User: The target is a HEAT repeat domain-containing protein from Actinomycetes.

Target sequence: MSRTFREAMWLMRRHDPQRREDGFNLLRPVAHEHVDELIEAFHAERDDHGLRYWLLELIGEARSDTALPVLAAQLDADDELFRTCAERSLRLLDTKEARRLLYEWNQRASGDHRRANRG

Starting antibody Fv, numbered sequentially along each chain: VH: EVQLVQSGAEVKKPGESLKISCKGSGYTSIRVSIGWVRQMPGKGLEWMGIIFPYMSDLRYSPSFQGQVTISADKSITTAYLQWSSLKASDTAMYYCARRDPFARPDTLHWGQGTLVTVSS VL: DIVMTQTPLSSPVTLGQPASISCRSSQSLLSSSGRTYLYWLQQRPGQPPRLLIYEASNRASGVPDRFSGSGAGTDFTLKISRVEAEDVGVYYCMQVLEYPLTFGGGTKVEIK

This is the structural model for those sequences.
Amino acid sequence: MSRTFREAMWLMRRHDPQRREDGFNLLRPVAHEHVDELIEAFHAERDDHGLRYWLLELIGEARSDTALPVLAAQLDADDELFRTCAERSLRLLDTKEARRLLYEWNQRASGDHRRANRG
Amino acid sequence: EVQLVQSGAEVKKPGESLKISCKGSGYTSIRVSIGWVRQMPGKGLEWMGIIFPYMSDLRYSPSFQGQVTISADKSITTAYLQWSSLKASDTAMYYCARRDPFARPDTLHWGQGTLVTVSS
Amino acid sequence: DIVMTQTPLSSPVTLGQPASISCRSSQSLLSSSGRTYLYWLQQRPGQPPRLLIYEASNRASGVPDRFSGSGAGTDFTLKISRVEAEDVGVYYCMQVLEYPLTFGGGTKVEIK
């Protein structure tokens, strides 16, 4: 684990909004270099819902096929923000597999009252 | 696209309570930060406080601590600014403002303002 | 608290001429991530404020290129290269580095 990734994670776990943002901004430009560590941190974090969301944003920022399984899982997340982040991340990744996952997800959502009740 | 819509103008008497609202739209309700800014007639901008719903955190300016209550609904789409007992000196324009640190480019969106007039 | 000091208080300008507004902070606005948390706002008569410049020098979406921000540390400048009638209003600097957030006192730009 690089010093930069370690420092950024420490900052993002603070309850000071400015420190949390500083950690995010340290990783944002280099997210593609840390995709495996980001996914591991996302799966490990159970308690800080906000941090989990910030990690998912960074995973999407990485623009990596390595993220396809975690993004696909978050398309069905309970939290609308996680679903929206995953959908956007897959659209921006725009590989054949990402488009297939979105197509299949949209077909499930169309046949499910979940779309009508997401509001 | 973020839009902030504030509740309408209020005319009140001293001692009355008031709760004004700021309703936003957008995807990221759990990361929304909503701040409140006062502008007294003919004066500059004064930061009153901010709520960070996803961190369960509130920060007040010392000048406004204990004078107002800032809150948000559970859906984190509407923030509130509340007085238990208005004073004539509370007559001002009140703006809400929303910053989204994930946005590219960086953003700071403002509501249209709520004019509060407190007079006997 | 970080004190923000703006000069001048009023800047009457001939249409088409430049305007320059200064803002000084009582401490550096550079964060540990290397970002400078200085914003410039414009408030036209009868309107809410709007963001012009973020992080000292970056124009917000839809802001004309005649607006530019510069500076670092504690000294910042907003310039309008050629003032237009629509630029009349009050301009504020704002720091978002630490709480409480604070504003400069404002600079009124008007056509003389």

All structures and substitution effects here come from computed predictions, not measurements.

What does heavy R99N do?

Expert: This mutant is expected to be a weaker binder than the start. Heavy R99, in CDR-H3, forms a salt bridge with target E21. Asparagine is shorter and uncharged, so losing that pairing is a likely cause, though the mutant cannot be placed reliably on the target. The start remains the working design.

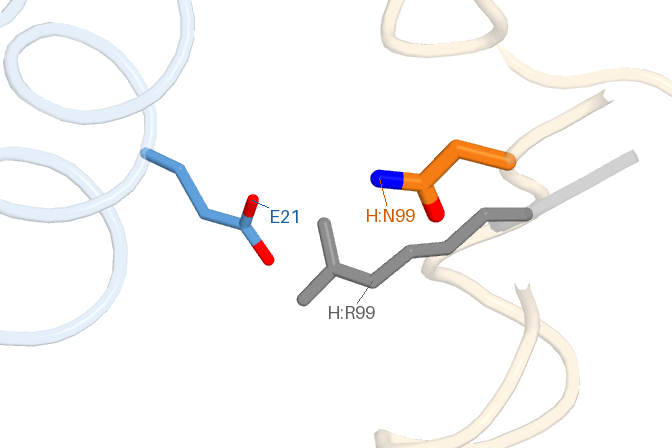
Heavy R99N beside target E21, with the old side chain gray, the new one orange and the target's residues blue. Each close-up shows one of several predicted models, with close polar atoms joined by dashes; the text goes by what most predictions agree on, which may be fewer bonds.

User: How about light Y99F?

Expert: It comes out behind in the prediction and is dropped. Light Y99, in CDR-L3, only grazes target P17. Phenylalanine keeps the ring and removes the hydroxyl, but the resulting complex is uncertain, and so faint an original contact does not explain the loss.

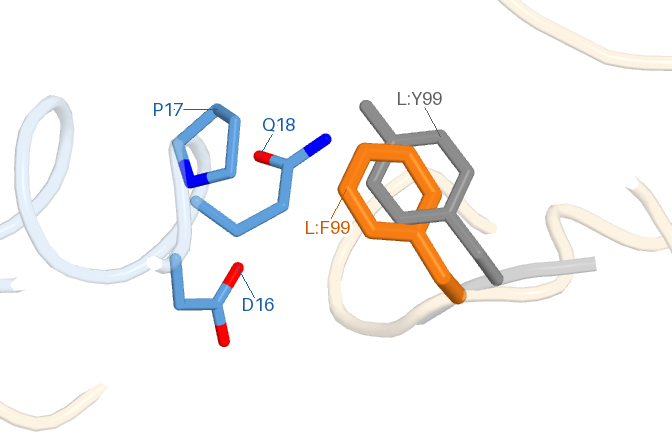
Light Y99F with target D16, P17 and Q18.

User: And light S33N?

Expert: That is predicted to be damaging, so serine stays. Light S33, in CDR-L1, rests against target D22 and L26. The larger amide may fit poorly against this helix, although there is no dependable structure of the mutant to confirm it.

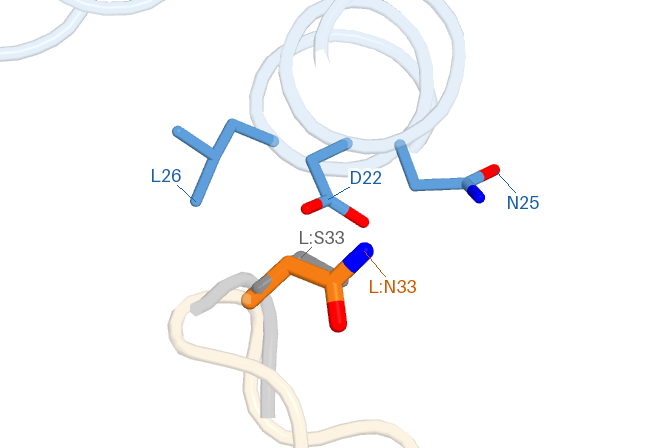
Light S33N laid onto the working design's pose, with target D22, N25 and L26.

User: What happens with heavy R104Y?

Expert: It is a predicted loss and is set aside. Heavy R104, in CDR-H3, makes a salt bridge with target E61 while lying against the similarly charged target R28. Tyrosine replaces the flexible, positive side chain with a rigid, neutral ring, and how this mutant sits on the target is unclear.

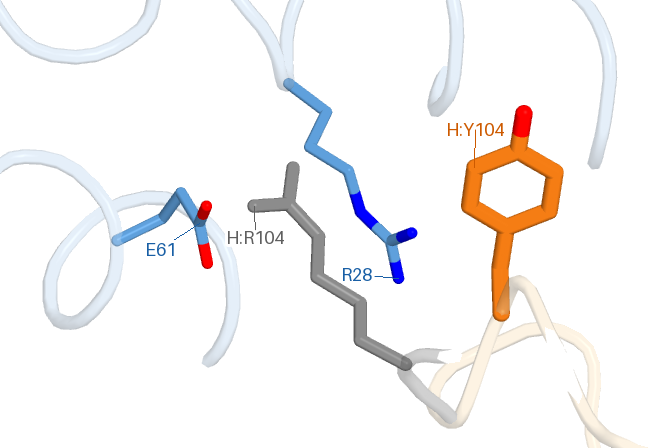
Heavy R104Y overlaid on the working design's pose, with target R28 and E61.

User: What about heavy R104K?

Expert: It is predicted to be tolerated, with no real change, so the working design keeps arginine. Lysine retains the charge but holds no consistent contact with target R28, E61 or anything else. The salt bridge therefore seems dispensable, which suggests that tyrosine suffers from its shape or lack of charge.

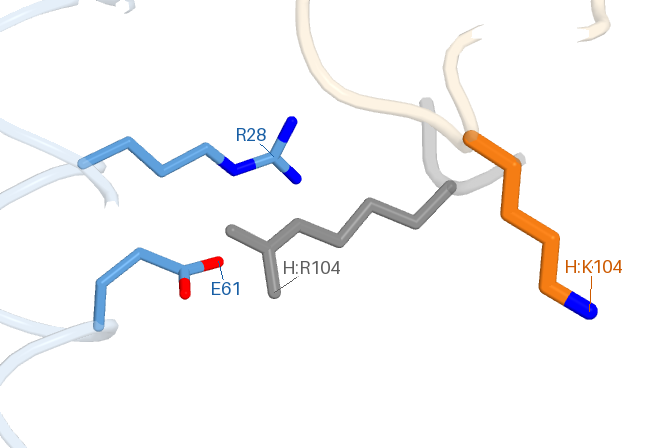
Heavy R104K with target R28 and E61.

User: How does heavy M55L fare?

Expert: The prediction puts it behind, and methionine stays. Heavy M55, in CDR-H2, nestles against target P17 and R20. Leucine is also hydrophobic, but its branched shape may adapt less well to that surface. Its own contacts cannot be read with confidence.

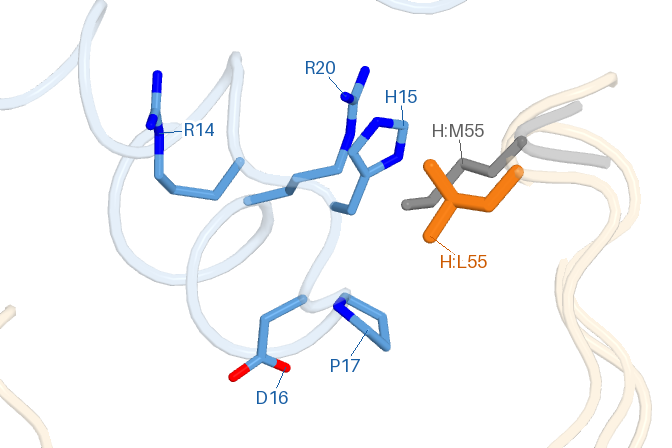
Heavy M55L with target R14, H15, D16, P17 and R20.

User: What does light S31T do?

Expert: A weaker binder is expected, so it is not kept. Light S31, in CDR-L1, just brushes target D22. Threonine's extra methyl group might crowd the loop or turn the hydroxyl, but without a trustworthy pose that is conjecture.

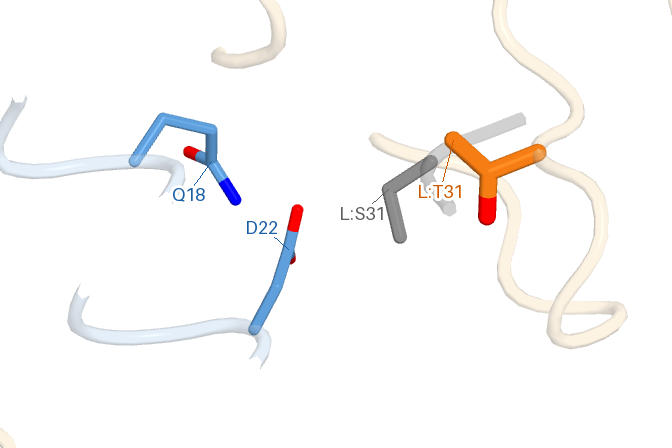
Light S31T superimposed on the working design's pose, with target Q18 and D22.

User: And light Y99T?

Expert: This is a predicted gain, and it becomes the working design. Where tyrosine only skims target P17, threonine sits against target D16 and P17 and hydrogen bonds to D16 through both backbone and side chain. A small polar residue seems to suit this spot better than either aromatic ring.

Other contacts shift too. Heavy Y54 leaves target W54 to touch target H49 and hydrogen bond to target D79, and heavy M55 reaches target G50. Hydrogen bonds disappear between the heavy F102 backbone and target R28, and between light S32 and target D22.

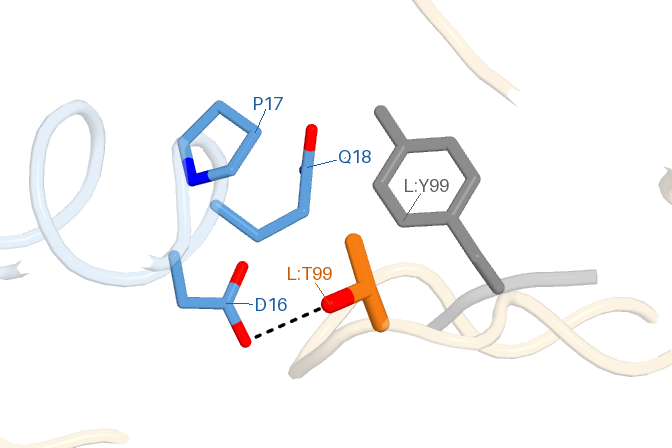
Light Y99T with target D16, P17 and Q18.

User: On that background, what does heavy S33Y do?

Expert: It comes out far ahead in the prediction and is carried forward. Heavy S33, in CDR-H1, has no lasting contact with the target. Tyrosine reaches target P17 and E21, hydrogen bonding to E21 and to the backbone of P17, so it probably fills an empty space. Heavy R59 also meets target P17, heavy P101 meets target W54, and heavy F102 regains its backbone bond to target R28. Heavy R104 no longer holds its charge near that same arginine.

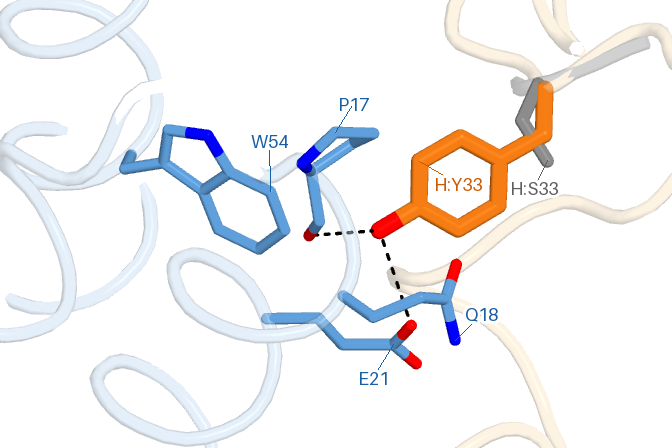
Heavy S33Y with target P17, Q18, E21 and W54.

User: How about light T99D?

Expert: It is predicted to be severely damaging, so threonine stays. The hydrogen bonds and packing with target D16 give way to two negative charges side by side. Aspartate is small and polar too, but repulsion probably outweighs that. The light chain also loses contacts from S32 to target E7, from Y37 to target D22 and from the V96 backbone to target Q18.

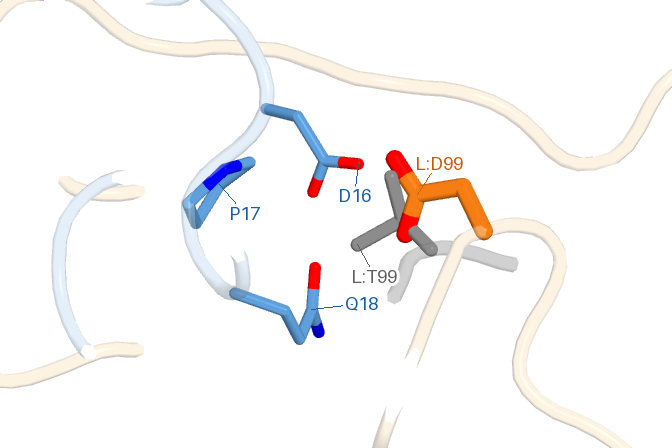
Light T99D with target D16, P17 and Q18.

User: What happens with light L101H?

Expert: This mutant is expected to be a much weaker binder and is discarded. Light L101, in CDR-L3, lies against target Q18. Histidine keeps that contact and adds a hydrogen bond to it. However, light E98 loses its salt bridge with target R19, light Y37 its packing against target D22, and heavy R59 its contact with target P17, while heavy R104 again approaches target R28. The polar ring may unsettle more of the interface than its hydrogen bond repays.

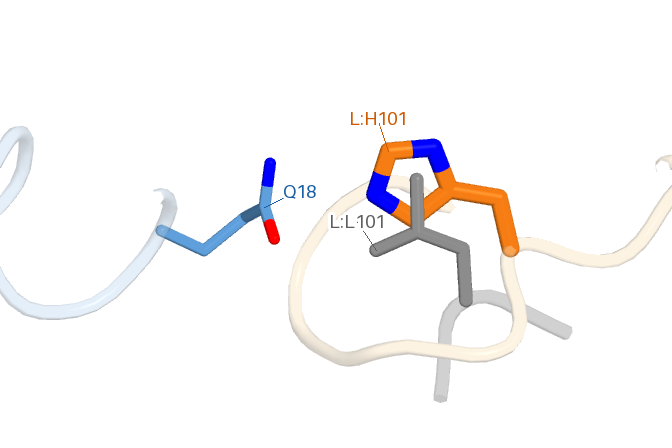
Light L101H with target Q18.

User: And light S33Y?

Expert: The result is a large predicted loss, leaving the working design unchanged. Light S33 now hydrogen bonds to target D22 and touches target N25 and L26. Tyrosine keeps the packing but loses the bond. Nearby, light S31 loses its bond to target D22, and light R35 and Y37 lose contacts with target N25. Since asparagine also falls behind, this position seems to need serine's small size.

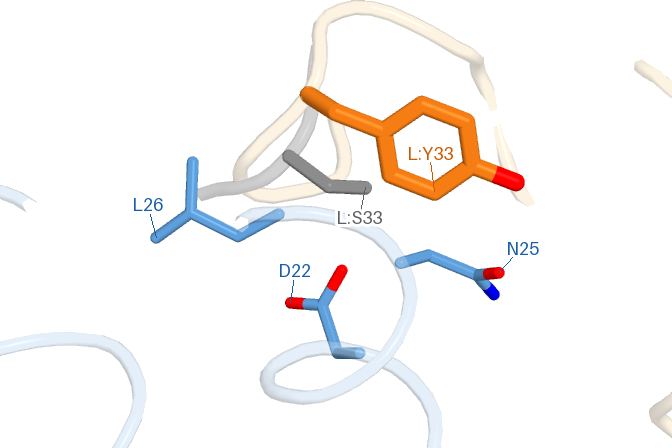
Light S33Y with target D22, N25 and L26.

User: How does heavy R31S fare?

Expert: It comes out about level in the prediction, and arginine is retained. Heavy R31, in CDR-H1, lies against target Y53 and L81, hydrogen bonds to Y53 and forms a salt bridge with target E57, but it is also near the positive target R88. Serine keeps only the packing. The lost attraction and the relieved repulsion may roughly cancel.

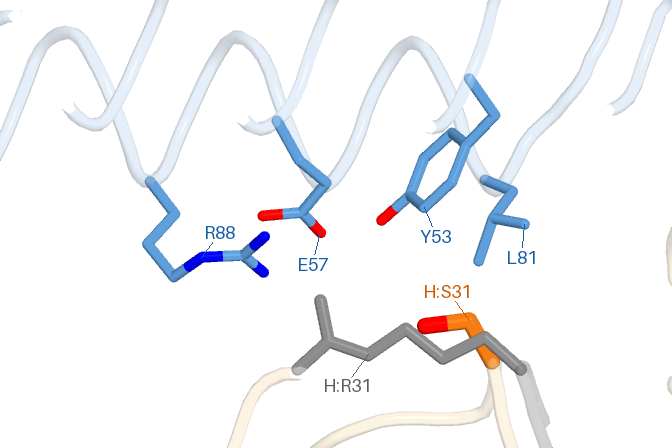
Heavy R31S with target Y53, E57, L81 and R88.

User: What about heavy Y54H?

Expert: It is predicted to be advantageous and joins the working design. Heavy Y54, in CDR-H2, leans on target D79 and L81, whereas histidine touches only L81. Heavy I30 gains contact with target E80, and heavy Y33 loses its bond to the target P17 backbone. The smaller ring may let the neighboring loop settle closer, but the contacts do not clearly explain the gain.

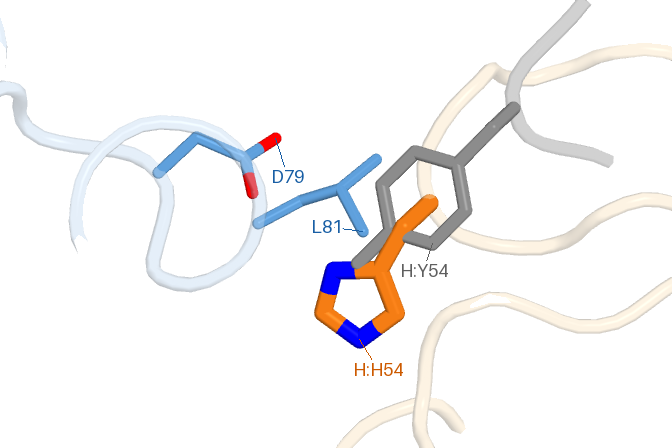
Heavy Y54H with target D79 and L81.

User: Which design is best overall, and what does this target want from a binder?

Expert: The best is light Y99T + heavy S33Y + heavy Y54H. Its interface is confidently modelled, and it is expected to be a much stronger binder than the start.

Final sequence: VH: EVQLVQSGAEVKKPGESLKISCKGSGYTSIRVYIGWVRQMPGKGLEWMGIIFPHMSDLRYSPSFQGQVTISADKSITTAYLQWSSLKASDTAMYYCARRDPFARPDTLHWGQGTLVTVSS VL: DIVMTQTPLSSPVTLGQPASISCRSSQSLLSSSGRTYLYWLQQRPGQPPRLLIYEASNRASGVPDRFSGSGAGTDFTLKISRVEAEDVGVYYCMQVLETPLTFGGGTKVEIK

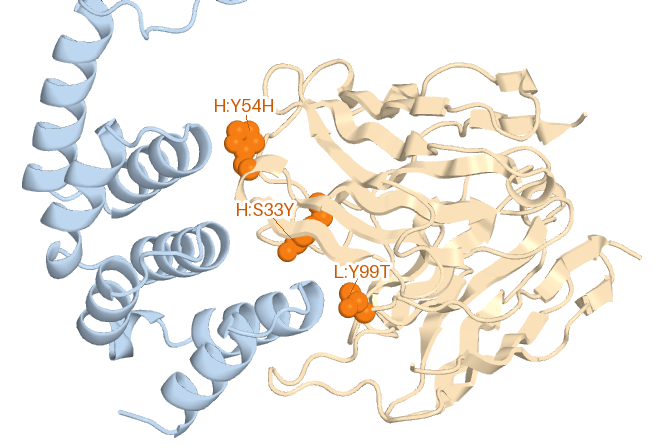
The whole final complex, with the target pale blue, the binder pale orange and the side chains that differ from the start as orange spheres.

The predictions favor a close fit along the target from D16 to L26. That means a small, neutral hydrogen bonding residue at light 99 for target D16, tyrosine at heavy 33 for target P17, leucine at light 101 for target Q18, arginine at heavy 99 for target E21, and serines at light 31 and 33 for target D22. On the adjoining surface, heavy M55 and the untested heavy F102 cover target Y53 and W54, and histidine is preferred to tyrosine at heavy 54, beside target L81. The salt bridges from heavy 31 and 104 appear optional.

The predictions disfavor an acid or aromatic ring at light 99, larger side chains at light 31 and 33, histidine at light 101, asparagine at heavy 99, leucine at heavy 55 and tyrosine at heavy 104.